A helical minibinder against a MarR family regulator

A phenylalanine on a β-strand was the landmark of this binding site, with a lysine-rich loop on one side and helices bearing arginines and aliphatic side chains nearby. The target was a MarR family EPS-associated transcriptional regulator from unclassified Candidatus Omnitrophota, possibly one domain of the full protein. All structures were computed, and each edit's effect on binding was judged from a model of the interface, without any measurement.

Target sequence: MTEQPQKEETLFIFKELEANPNTTQRDLSIRLNISLGKTNYLLRELILKGFIKARNFTSNPGKLKKFHYLLTEEGLEEKFRLLQHFLLRKETEYNKLKQELEHSLNGKV

Starting binder, 70 residues: SSEKEKIIEYLKTAHGELKAAAEGNPKKEEIAEDFGNAIEALEEAVENGDDEAFDQFLFIAEVFKELLQQ

The two are predicted to dock like this:
């Protein structure tokens, strides 16, 4: 009945990385309110599936290493599918509430 | 410390093998370069005694290694 938590977490990760590509795994875990271990698991899976790409952006010698996480074209398509999934779920919930209200009104005789 | 140095040595060996295997594949060559950069970051984290940075860069390095093995 309830939405699979991993789909919600995946969509959140996509949105966070679009907004802030230099977000670390620790930042993500805090914002998702899940363990660092689970965050690493989710992020690794998304990278191996080709939805997220990790790249080094340290351009100058002697600078601290910086790695960014970026959505691929495939990642953007998956994000769109997840948005459609949650939209359909909300529409279904709305229609169910309307039907429950209608049944309550019909039963007041 | 000694465990972190052993991990880095293992990753350096894997890097050499996977870099050679990546020759002729531009996408894998790019990943191999970033794998090397992640290993350098691990070395810096050990030198600085920065355990949090070590954990971060270890994750990144291991993902690059796995991508090169696909």
């Amino acid at each position: 009945m309830t939405e699979q938590p991993q789909k919600e977490e995946t969509l959140f990760i996509f949105k966070e990385l679009e907004a802030n590509p230099n977000t670390t795994q620790r930042d993500l875990s805090i914002r998702l309110n899940i363990s660092l271990g689970k965050t690493n698991y989710l992020l690794r899976e998304l990278i191996l599936k080709g939805f997220i790409k990790a790249r080094n952006f340290t351009s100058n010698p002697g600078k601290l290493k910086k790695f960014h996480y970026l959505l691929t074209e495939e990642g953007l398509e998956e994000k769109f599918r997840l948005l459609q999934h949650f939209l359909l779920r909300k529409e279904t919930e709305y229609n169910k509430l309307k039907q429950e209200l209608e049944h309550s009104l019909n039963g007041k005789v | 410390s000694s465990e972190k140095e052993k991990i880095i040595e293992y990753l350096k060996t894997a890097h050499g093998e996977l870099k050679a295997a990546a020759e002729g594949n531009p996408k894998k060559e790019e990943i191999a370069e970033d794998f090397g950069n992640a290993i350098e970051a691990l070395e810096e984290a050990v030198e600085n005694g920065d355990d949090e940075a070590f954990d971060q860069f270890l994750f990144i390095a291991e993902v690059f290694k796995e991508l090169l093995q696909q």

The binder met the target with its second and third helices. Its Ala38, Phe57, Ile60 and Phe64 gathered around that landmark, target Phe67, while its Phe59 lay among target Gln25, Asn40, Leu43, Arg44 and Tyr69. Acidic binder side chains paired with the surrounding lysines and arginines. Each design was made from the best so far, called the parent, and compared with it.

Glu52Gln/Phe57Trp/Ile60Ser came out far behind in the prediction. In the parent, Glu52 formed a salt bridge with target Arg26, and Phe57 and Ile60 rested against target Phe67. The variant could not be placed reliably on the target, so its contacts were unknown. Enlarging one partner of the ring while making another small and polar may have spoiled the fit.

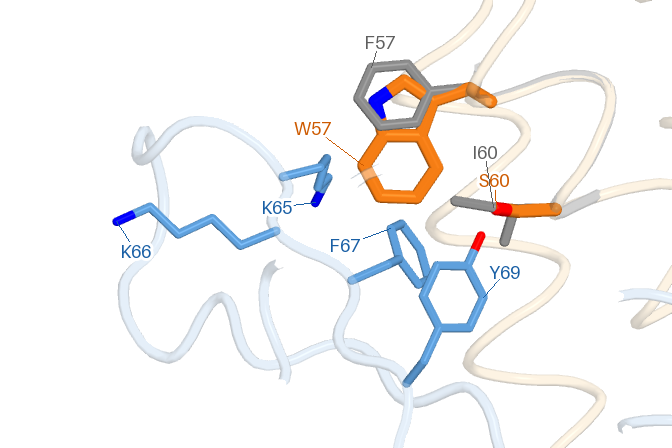
Phe57Trp and Ile60Ser, laid onto the parent's pose near target Lys65, Phe67 and Tyr69, with old side chains gray, new ones orange and target residues blue. Each close-up shows one of several predicted models, with close polar atoms joined by dashes; the discussion ignores those that don't recur across predictions.

Gly16Ala/Asp34Val was predicted to boost binding and became the parent. Asp34 had paired with target Arg55 and hydrogen-bonded to the backbone of Asn56, whereas valine only grazed target Ala54 and Phe67. Binder Glu30 lost its bridge to target Lys53, and binder Glu44 gained contact with target Leu64. These changes did not readily explain the gain. Alanine at 16, away from the interface, may have steadied the first helix.

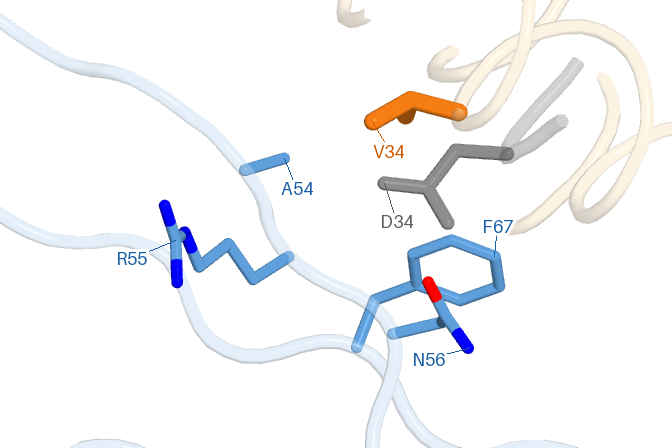
Asp34Val beside target Ala54, Arg55, Asn56 and Phe67.

Ala22Ser/Gln56Glu ranked about level with the parent and was not kept. Position 22 stayed clear of the target. Gln56 had only brushed target Thr24 and Gln25, while glutamate settled against Thr24 and made a backbone hydrogen bond with Gln25, to no evident advantage.

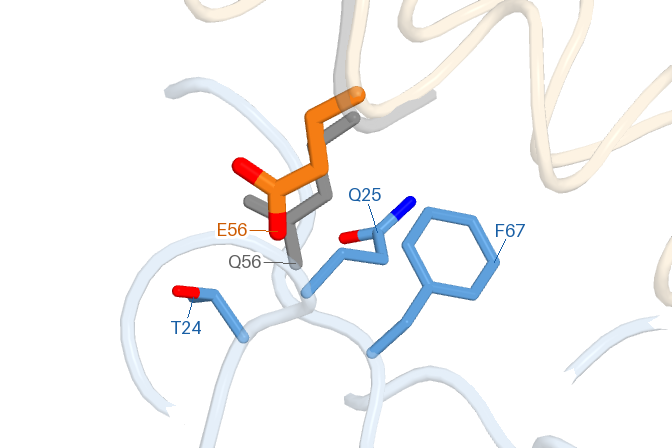
Gln56Glu near target Thr24, Gln25 and Phe67.

Gln56Glu alone also left the prediction essentially unchanged, and the parent stood. Glutamate again lay against target Thr24, this time without the hydrogen bond. A closer touch there was apparently worth little by itself.

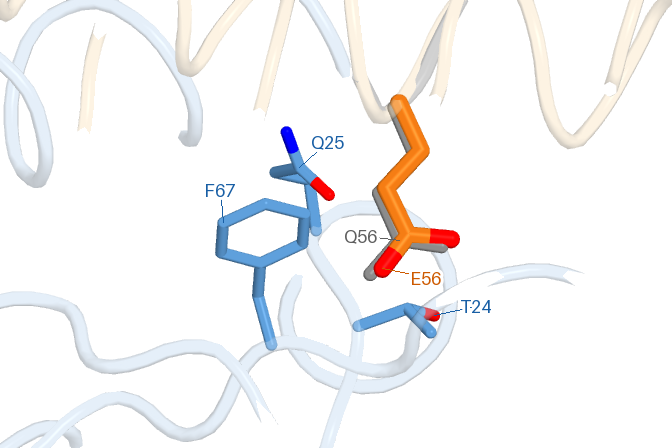
Gln56Glu as a single edit, with target Thr24, Gln25 and Phe67.

The calculation strongly disfavored Val34Trp/Glu44Val. Tryptophan lay against target Arg55 and Asn56 instead of near Ala54 and Phe67. Valine at 44 still met target Leu64 but could not reproduce the glutamate's hydrogen bonds to the backbone of Leu64 and Lys65. Either the bulk at 34 or the lost grip on the loop could have been responsible.

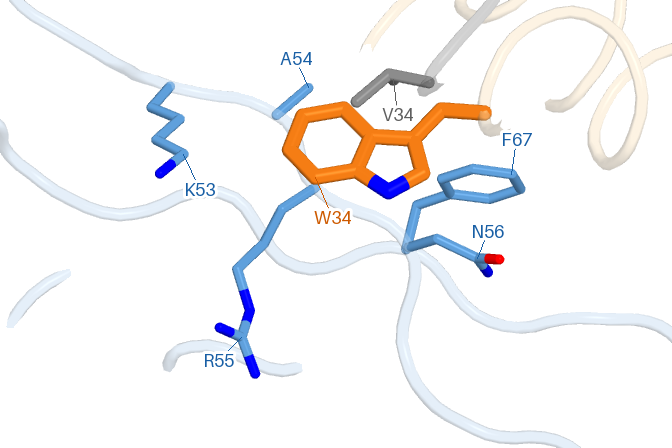
Val34Trp beside the target segment from Lys53 to Asn56, and Phe67.

Asn37Gln/Leu67Ala ranked lower. Longer by one methylene, glutamine at 37 lost the hydrogen bond to target Asn56 and the contact with Lys65. Alanine at binder position 67 scarcely reached target Leu48, which leucine had covered. Both polar geometry and hydrophobic cover thus appeared to suffer.

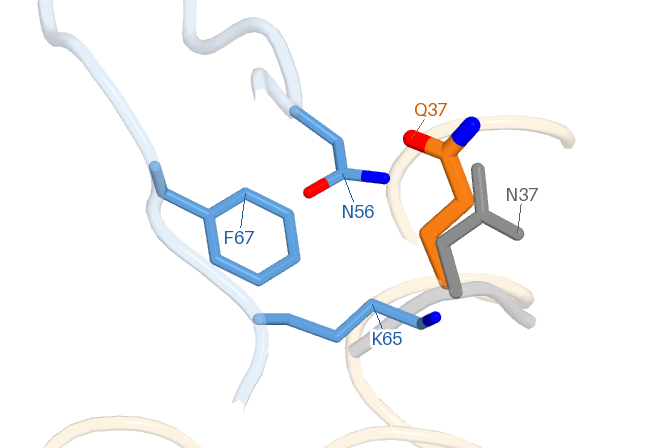
Asn37Gln among target Asn56, Lys65 and Phe67.

Phe64Val came out ahead in the prediction and was carried forward. The binder's phenylalanine had leaned on target Ile47 and Ala54, whereas valine made no lasting contact. Meanwhile binder Ala38 regained its place against target Phe67. Removing the large ring may have let the helices seat more comfortably.

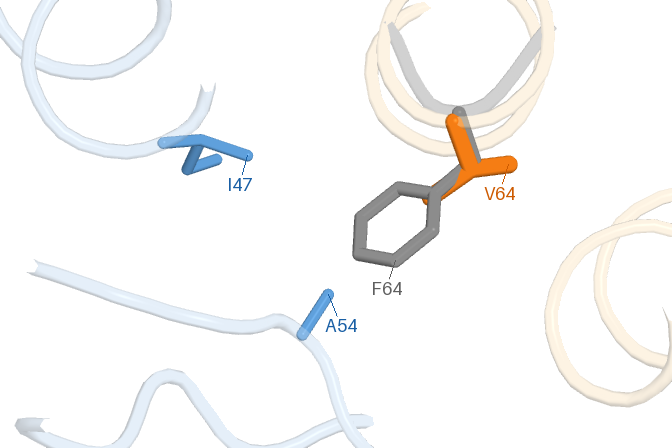
Phe64Val opposite target Ile47 and Ala54.

Glu52Asp/Gln56Glu was predicted to diminish binding. Aspartate kept the salt bridge to target Arg26, and Glu56 hydrogen-bonded to target Tyr69 and the backbone of Gln25. The richer contacts did not account for the decline. Since Gln56Glu had been neutral in the previous parent, suspicion fell tentatively on the shorter acid at 52.

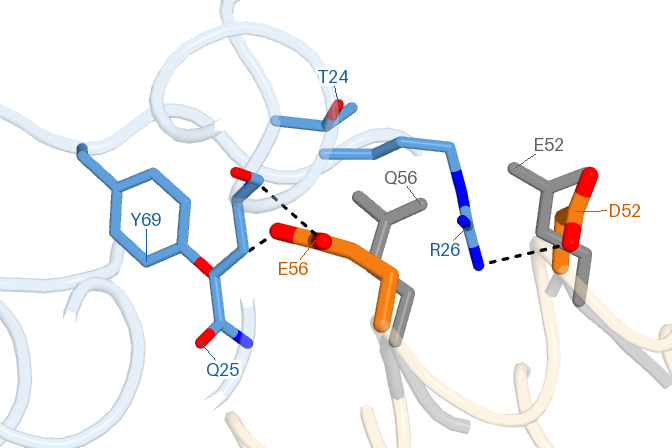
Gln56Glu and Glu52Asp with target Thr24, Gln25, Arg26 and Tyr69.

Val34Ile/Glu66Ser fell behind in the prediction. Isoleucine met target Arg55, whereas valine had rested on Phe67. Serine at 66 hydrogen-bonded to target Arg44 but gave up the glutamate's salt bridge to it, along with the contact with Leu48. A small neutral group was plausibly a poor substitute for an acid that served both residues.

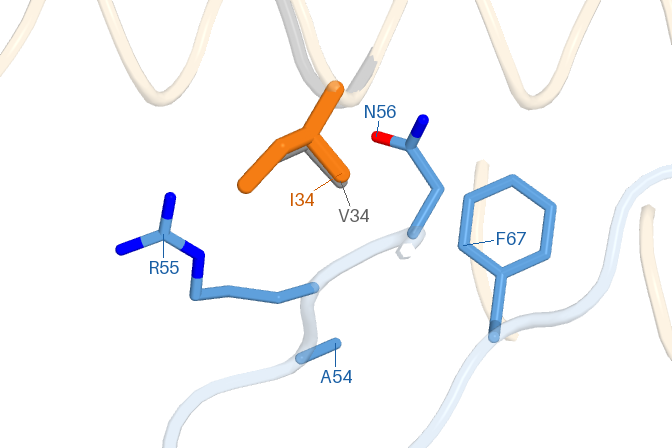
Val34Ile beside target Ala54, Arg55, Asn56 and Phe67.

Val34Asp/Asn37Asp/Gln56Asn ranked far lower. Asp34 left target Phe67 and restored the original bridge to Arg55. Asp37 touched target Asn56 and Phe67 but lacked the asparagine's hydrogen bond, and the new asparagine at binder position 56 lay against target Thr24. Acids one helical turn apart may have repelled each other, although no single edit could be blamed.

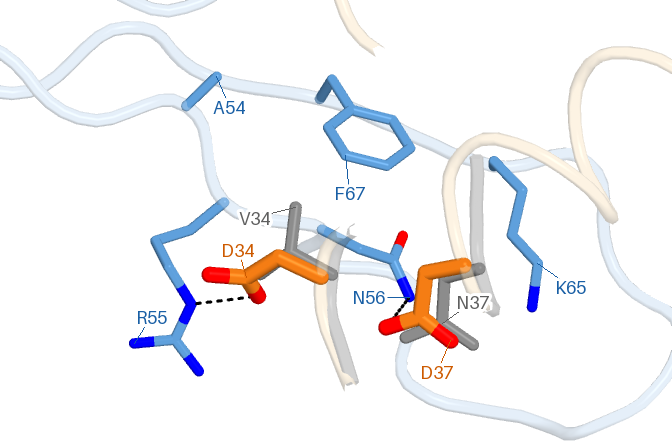
Asn37Asp and Val34Asp near target Arg55, Asn56, Lys65 and Phe67.

Asn37Asp/Gln56Glu/Val64Ser was favored by the calculation, and all three edits passed into the new parent. With valine still at 34, Asp37 kept the hydrogen bond to target Asn56 and touched Phe67 in place of Lys65. Glu56 met target Thr24 and hydrogen-bonded to Tyr69, while Ser64, like valine, stayed off the target. Binder Glu44 also gained a hydrogen bond to the backbone of target Lys65. Added negative charge may have suited this basic surface, but the credit belonged to the combination.

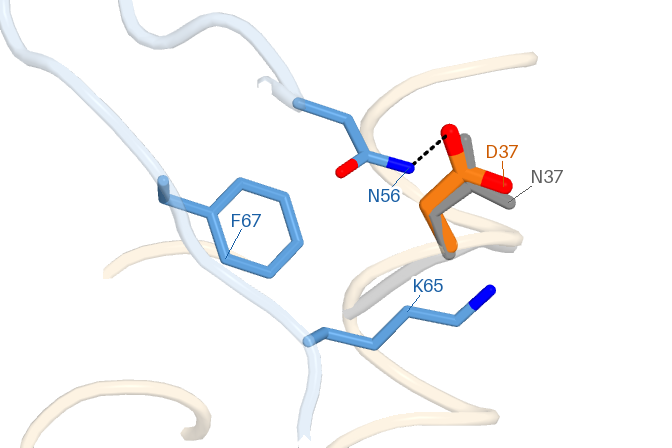
Asn37Asp with target Asn56, Lys65 and Phe67.

Glu56Tyr was predicted to diminish binding. Tyrosine abandoned target Thr24 and Tyr69 to lie against Phe67 and hydrogen-bond to its backbone. Binder Phe59 lost touch with target Gln25, and binder Glu44 lost its bond to the loop, suggesting that the ring was accommodated at the expense of other contacts.

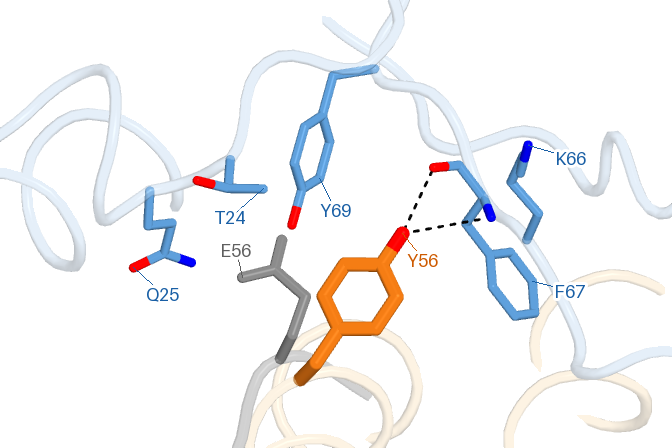
Glu56Tyr among target Thr24, Gln25, Phe67 and Tyr69.

Glu52Met/Glu56Met likewise ranked lower. Neither methionine held on to the target, so the salt bridge to its Arg26 and the hydrogen bond to its Tyr69 both disappeared. Methionine offered length similar to glutamate's, but no carboxylate for these polar partners.

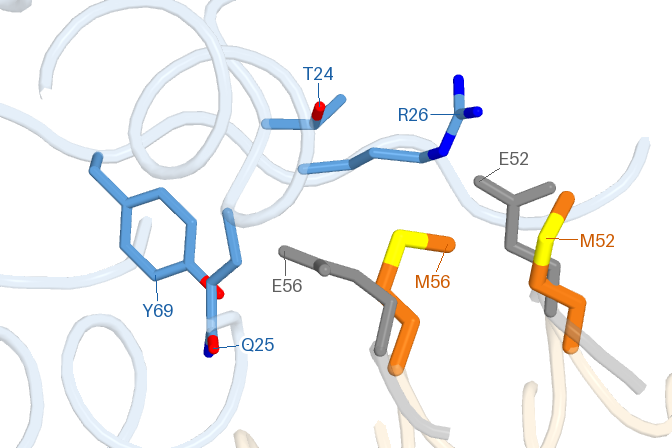
Glu56Met and Glu52Met facing target Thr24, Gln25, Arg26 and Tyr69.

The calculation disfavored Glu40Asp/Ala41Gly/Glu44Lys. All three positions faced the target's loop. The shorter Asp40 lost the bridge to target Lys65, and glycine lost the close fit that alanine had made with it. Lys44 still touched target Leu64 but made no backbone hydrogen bond, and brought positive charge to an already basic region. A new bridge from binder Asp37 to Lys65 evidently did not compensate.

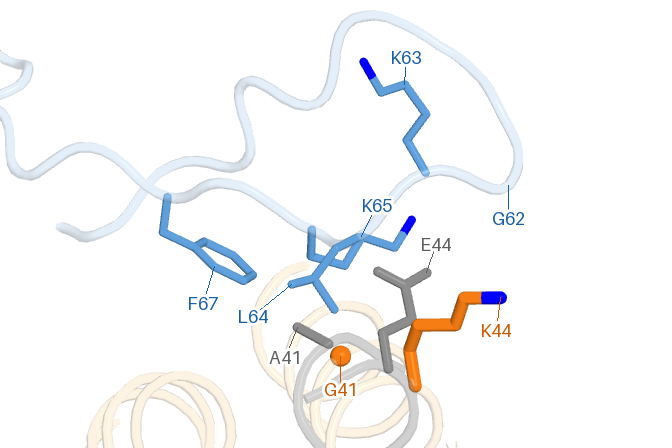
Glu44Lys and Ala41Gly along the target loop from Gly62 to Lys65, with Phe67.

Ala21Lys/Val34Glu/Glu56His came out behind in the prediction. Position 21 remained outside the interface. Glu34 exchanged valine's contact with target Ala54 for one with Arg55 and a hydrogen bond to the backbone of Asn56. Histidine lost the bond to target Tyr69 and only skimmed that residue and Phe67. As with every other replacement for Val34, reaching Arg55 accompanied a poorer result, though always alongside other edits.

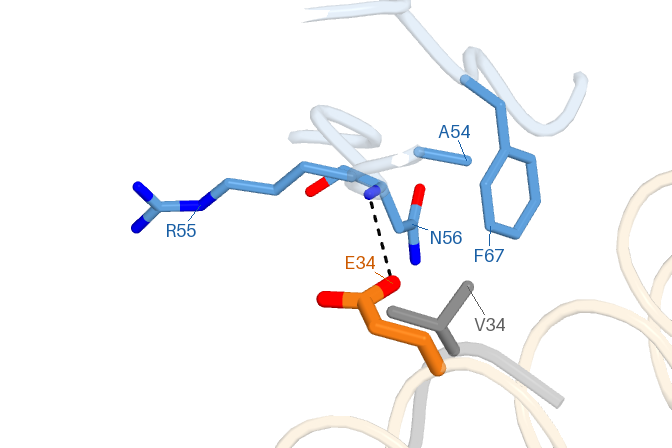
Val34Glu beside target Ala54, Arg55, Asn56 and Phe67.

Ala41Asp was predicted to diminish binding sharply. Aspartate kept the contact with target Lys65 and hydrogen-bonded to its backbone, while binder Glu44 lost its own bond there. The contacts hardly explained so large a drop. A carboxylate pressed against the loop may have been costly to strip of water, especially between the binder's Glu40 and Glu44.

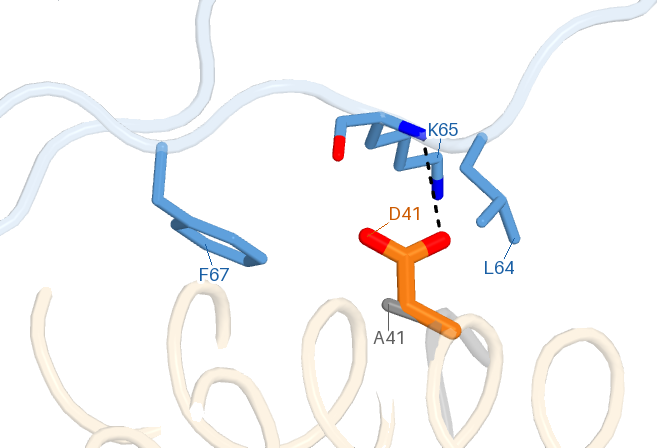
Ala41Asp against target Leu64, Lys65 and Phe67.

Glu52Gln made no appreciable difference to the ranking and was not adopted. Glutamine gave up the salt bridge and kept only a glancing contact with target Arg26. That ion pair therefore seemed dispensable here, which pointed to the edits at 57 and 60 as the likelier trouble in the first design.

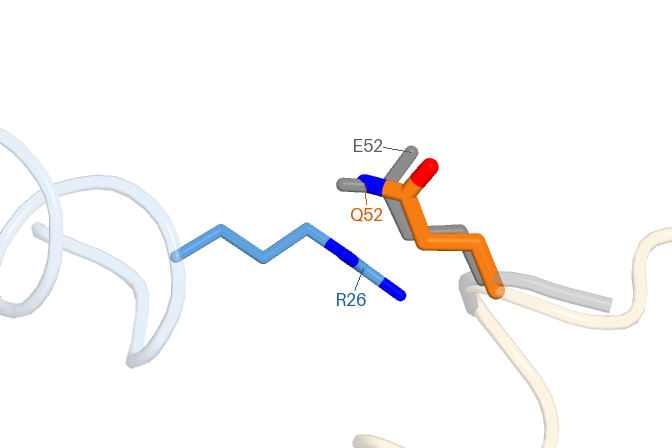
Glu52Gln next to target Arg26.

Glu30Gln/Glu66Arg/Gln70Ser ranked lower. The parent's Glu30 had again been paired with target Lys53, and glutamine let that bridge go. Arg66 still lay on target Leu48 but replaced attraction to Arg44 with a like charge, and Ser70 lost a faint touch on Leu48. The loss of charge complementarity was the probable cost.

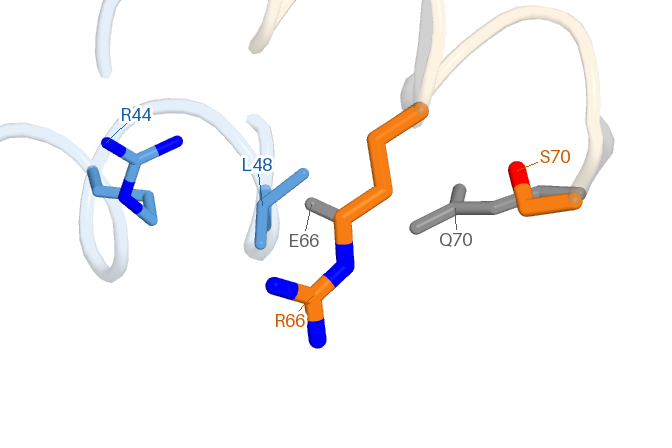
Glu66Arg and Gln70Ser near target Arg44 and Leu48.

Val63Ile was disfavored by the calculation. Both side chains met target Ile47 and Leu48, so the contacts offered no explanation. The space may simply have been too snug for an extra carbon.

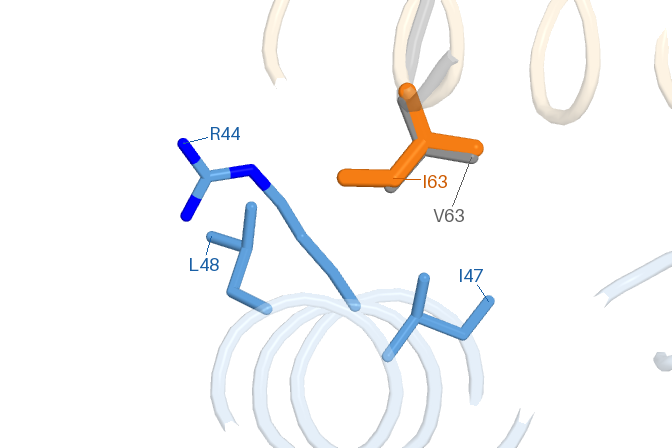
Val63Ile against target Arg44, Ile47 and Leu48.

The best design overall was therefore the parent established by Asn37Asp/Gln56Glu/Val64Ser. Relative to the start it carried Gly16Ala/Asp34Val/Asn37Asp/Gln56Glu/Phe64Ser, and it ranked far higher, with a confidently predicted interface.

Final binder: SSEKEKIIEYLKTAHAELKAAAEGNPKKEEIAEVFGDAIEALEEAVENGDDEAFDEFLFIAEVSKELLQQ

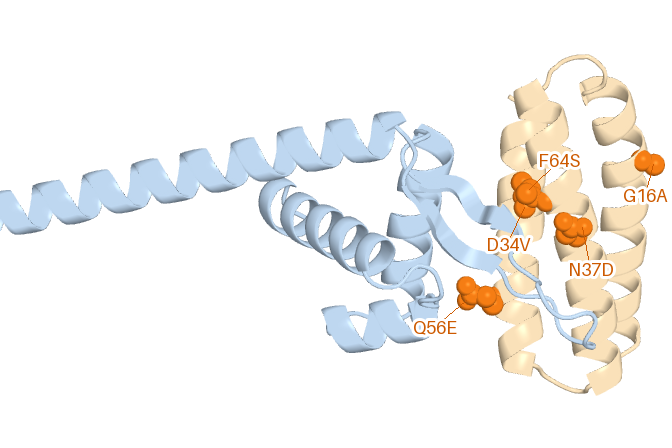
The final complex, with the target pale blue, the binder pale orange and side chains that differ from the start as orange spheres.

The predictions favored a closely fitted hydrophobic center. Binder Phe57 and Ile60 covered target Phe67, Phe59 lay between the target's helices and Tyr69, and Val63 and Leu67 covered the patch formed by target Ile47 and Leu48. Phe59 was never varied, so its importance was inferred from its contacts alone. Modest size was preferred nearby: valine at 34, valine over isoleucine at 63, alanine at 41 and a small residue in place of phenylalanine at 64.

Around that center, the favored binder presented well-placed acids: Glu30 to target Lys53, Asp37 to Asn56, Glu40 and Glu44 to the Lys65 loop, Glu56 to Tyr69 and Glu66 to Arg44. Position 52 tolerated glutamine as well as glutamate. The calculations argued against a ring at 56, an acid at 41 and, less directly, against bulk or acids at 34 and positive charge at 44 or 66. An added hydrogen bond or salt bridge did not by itself signal stronger predicted binding.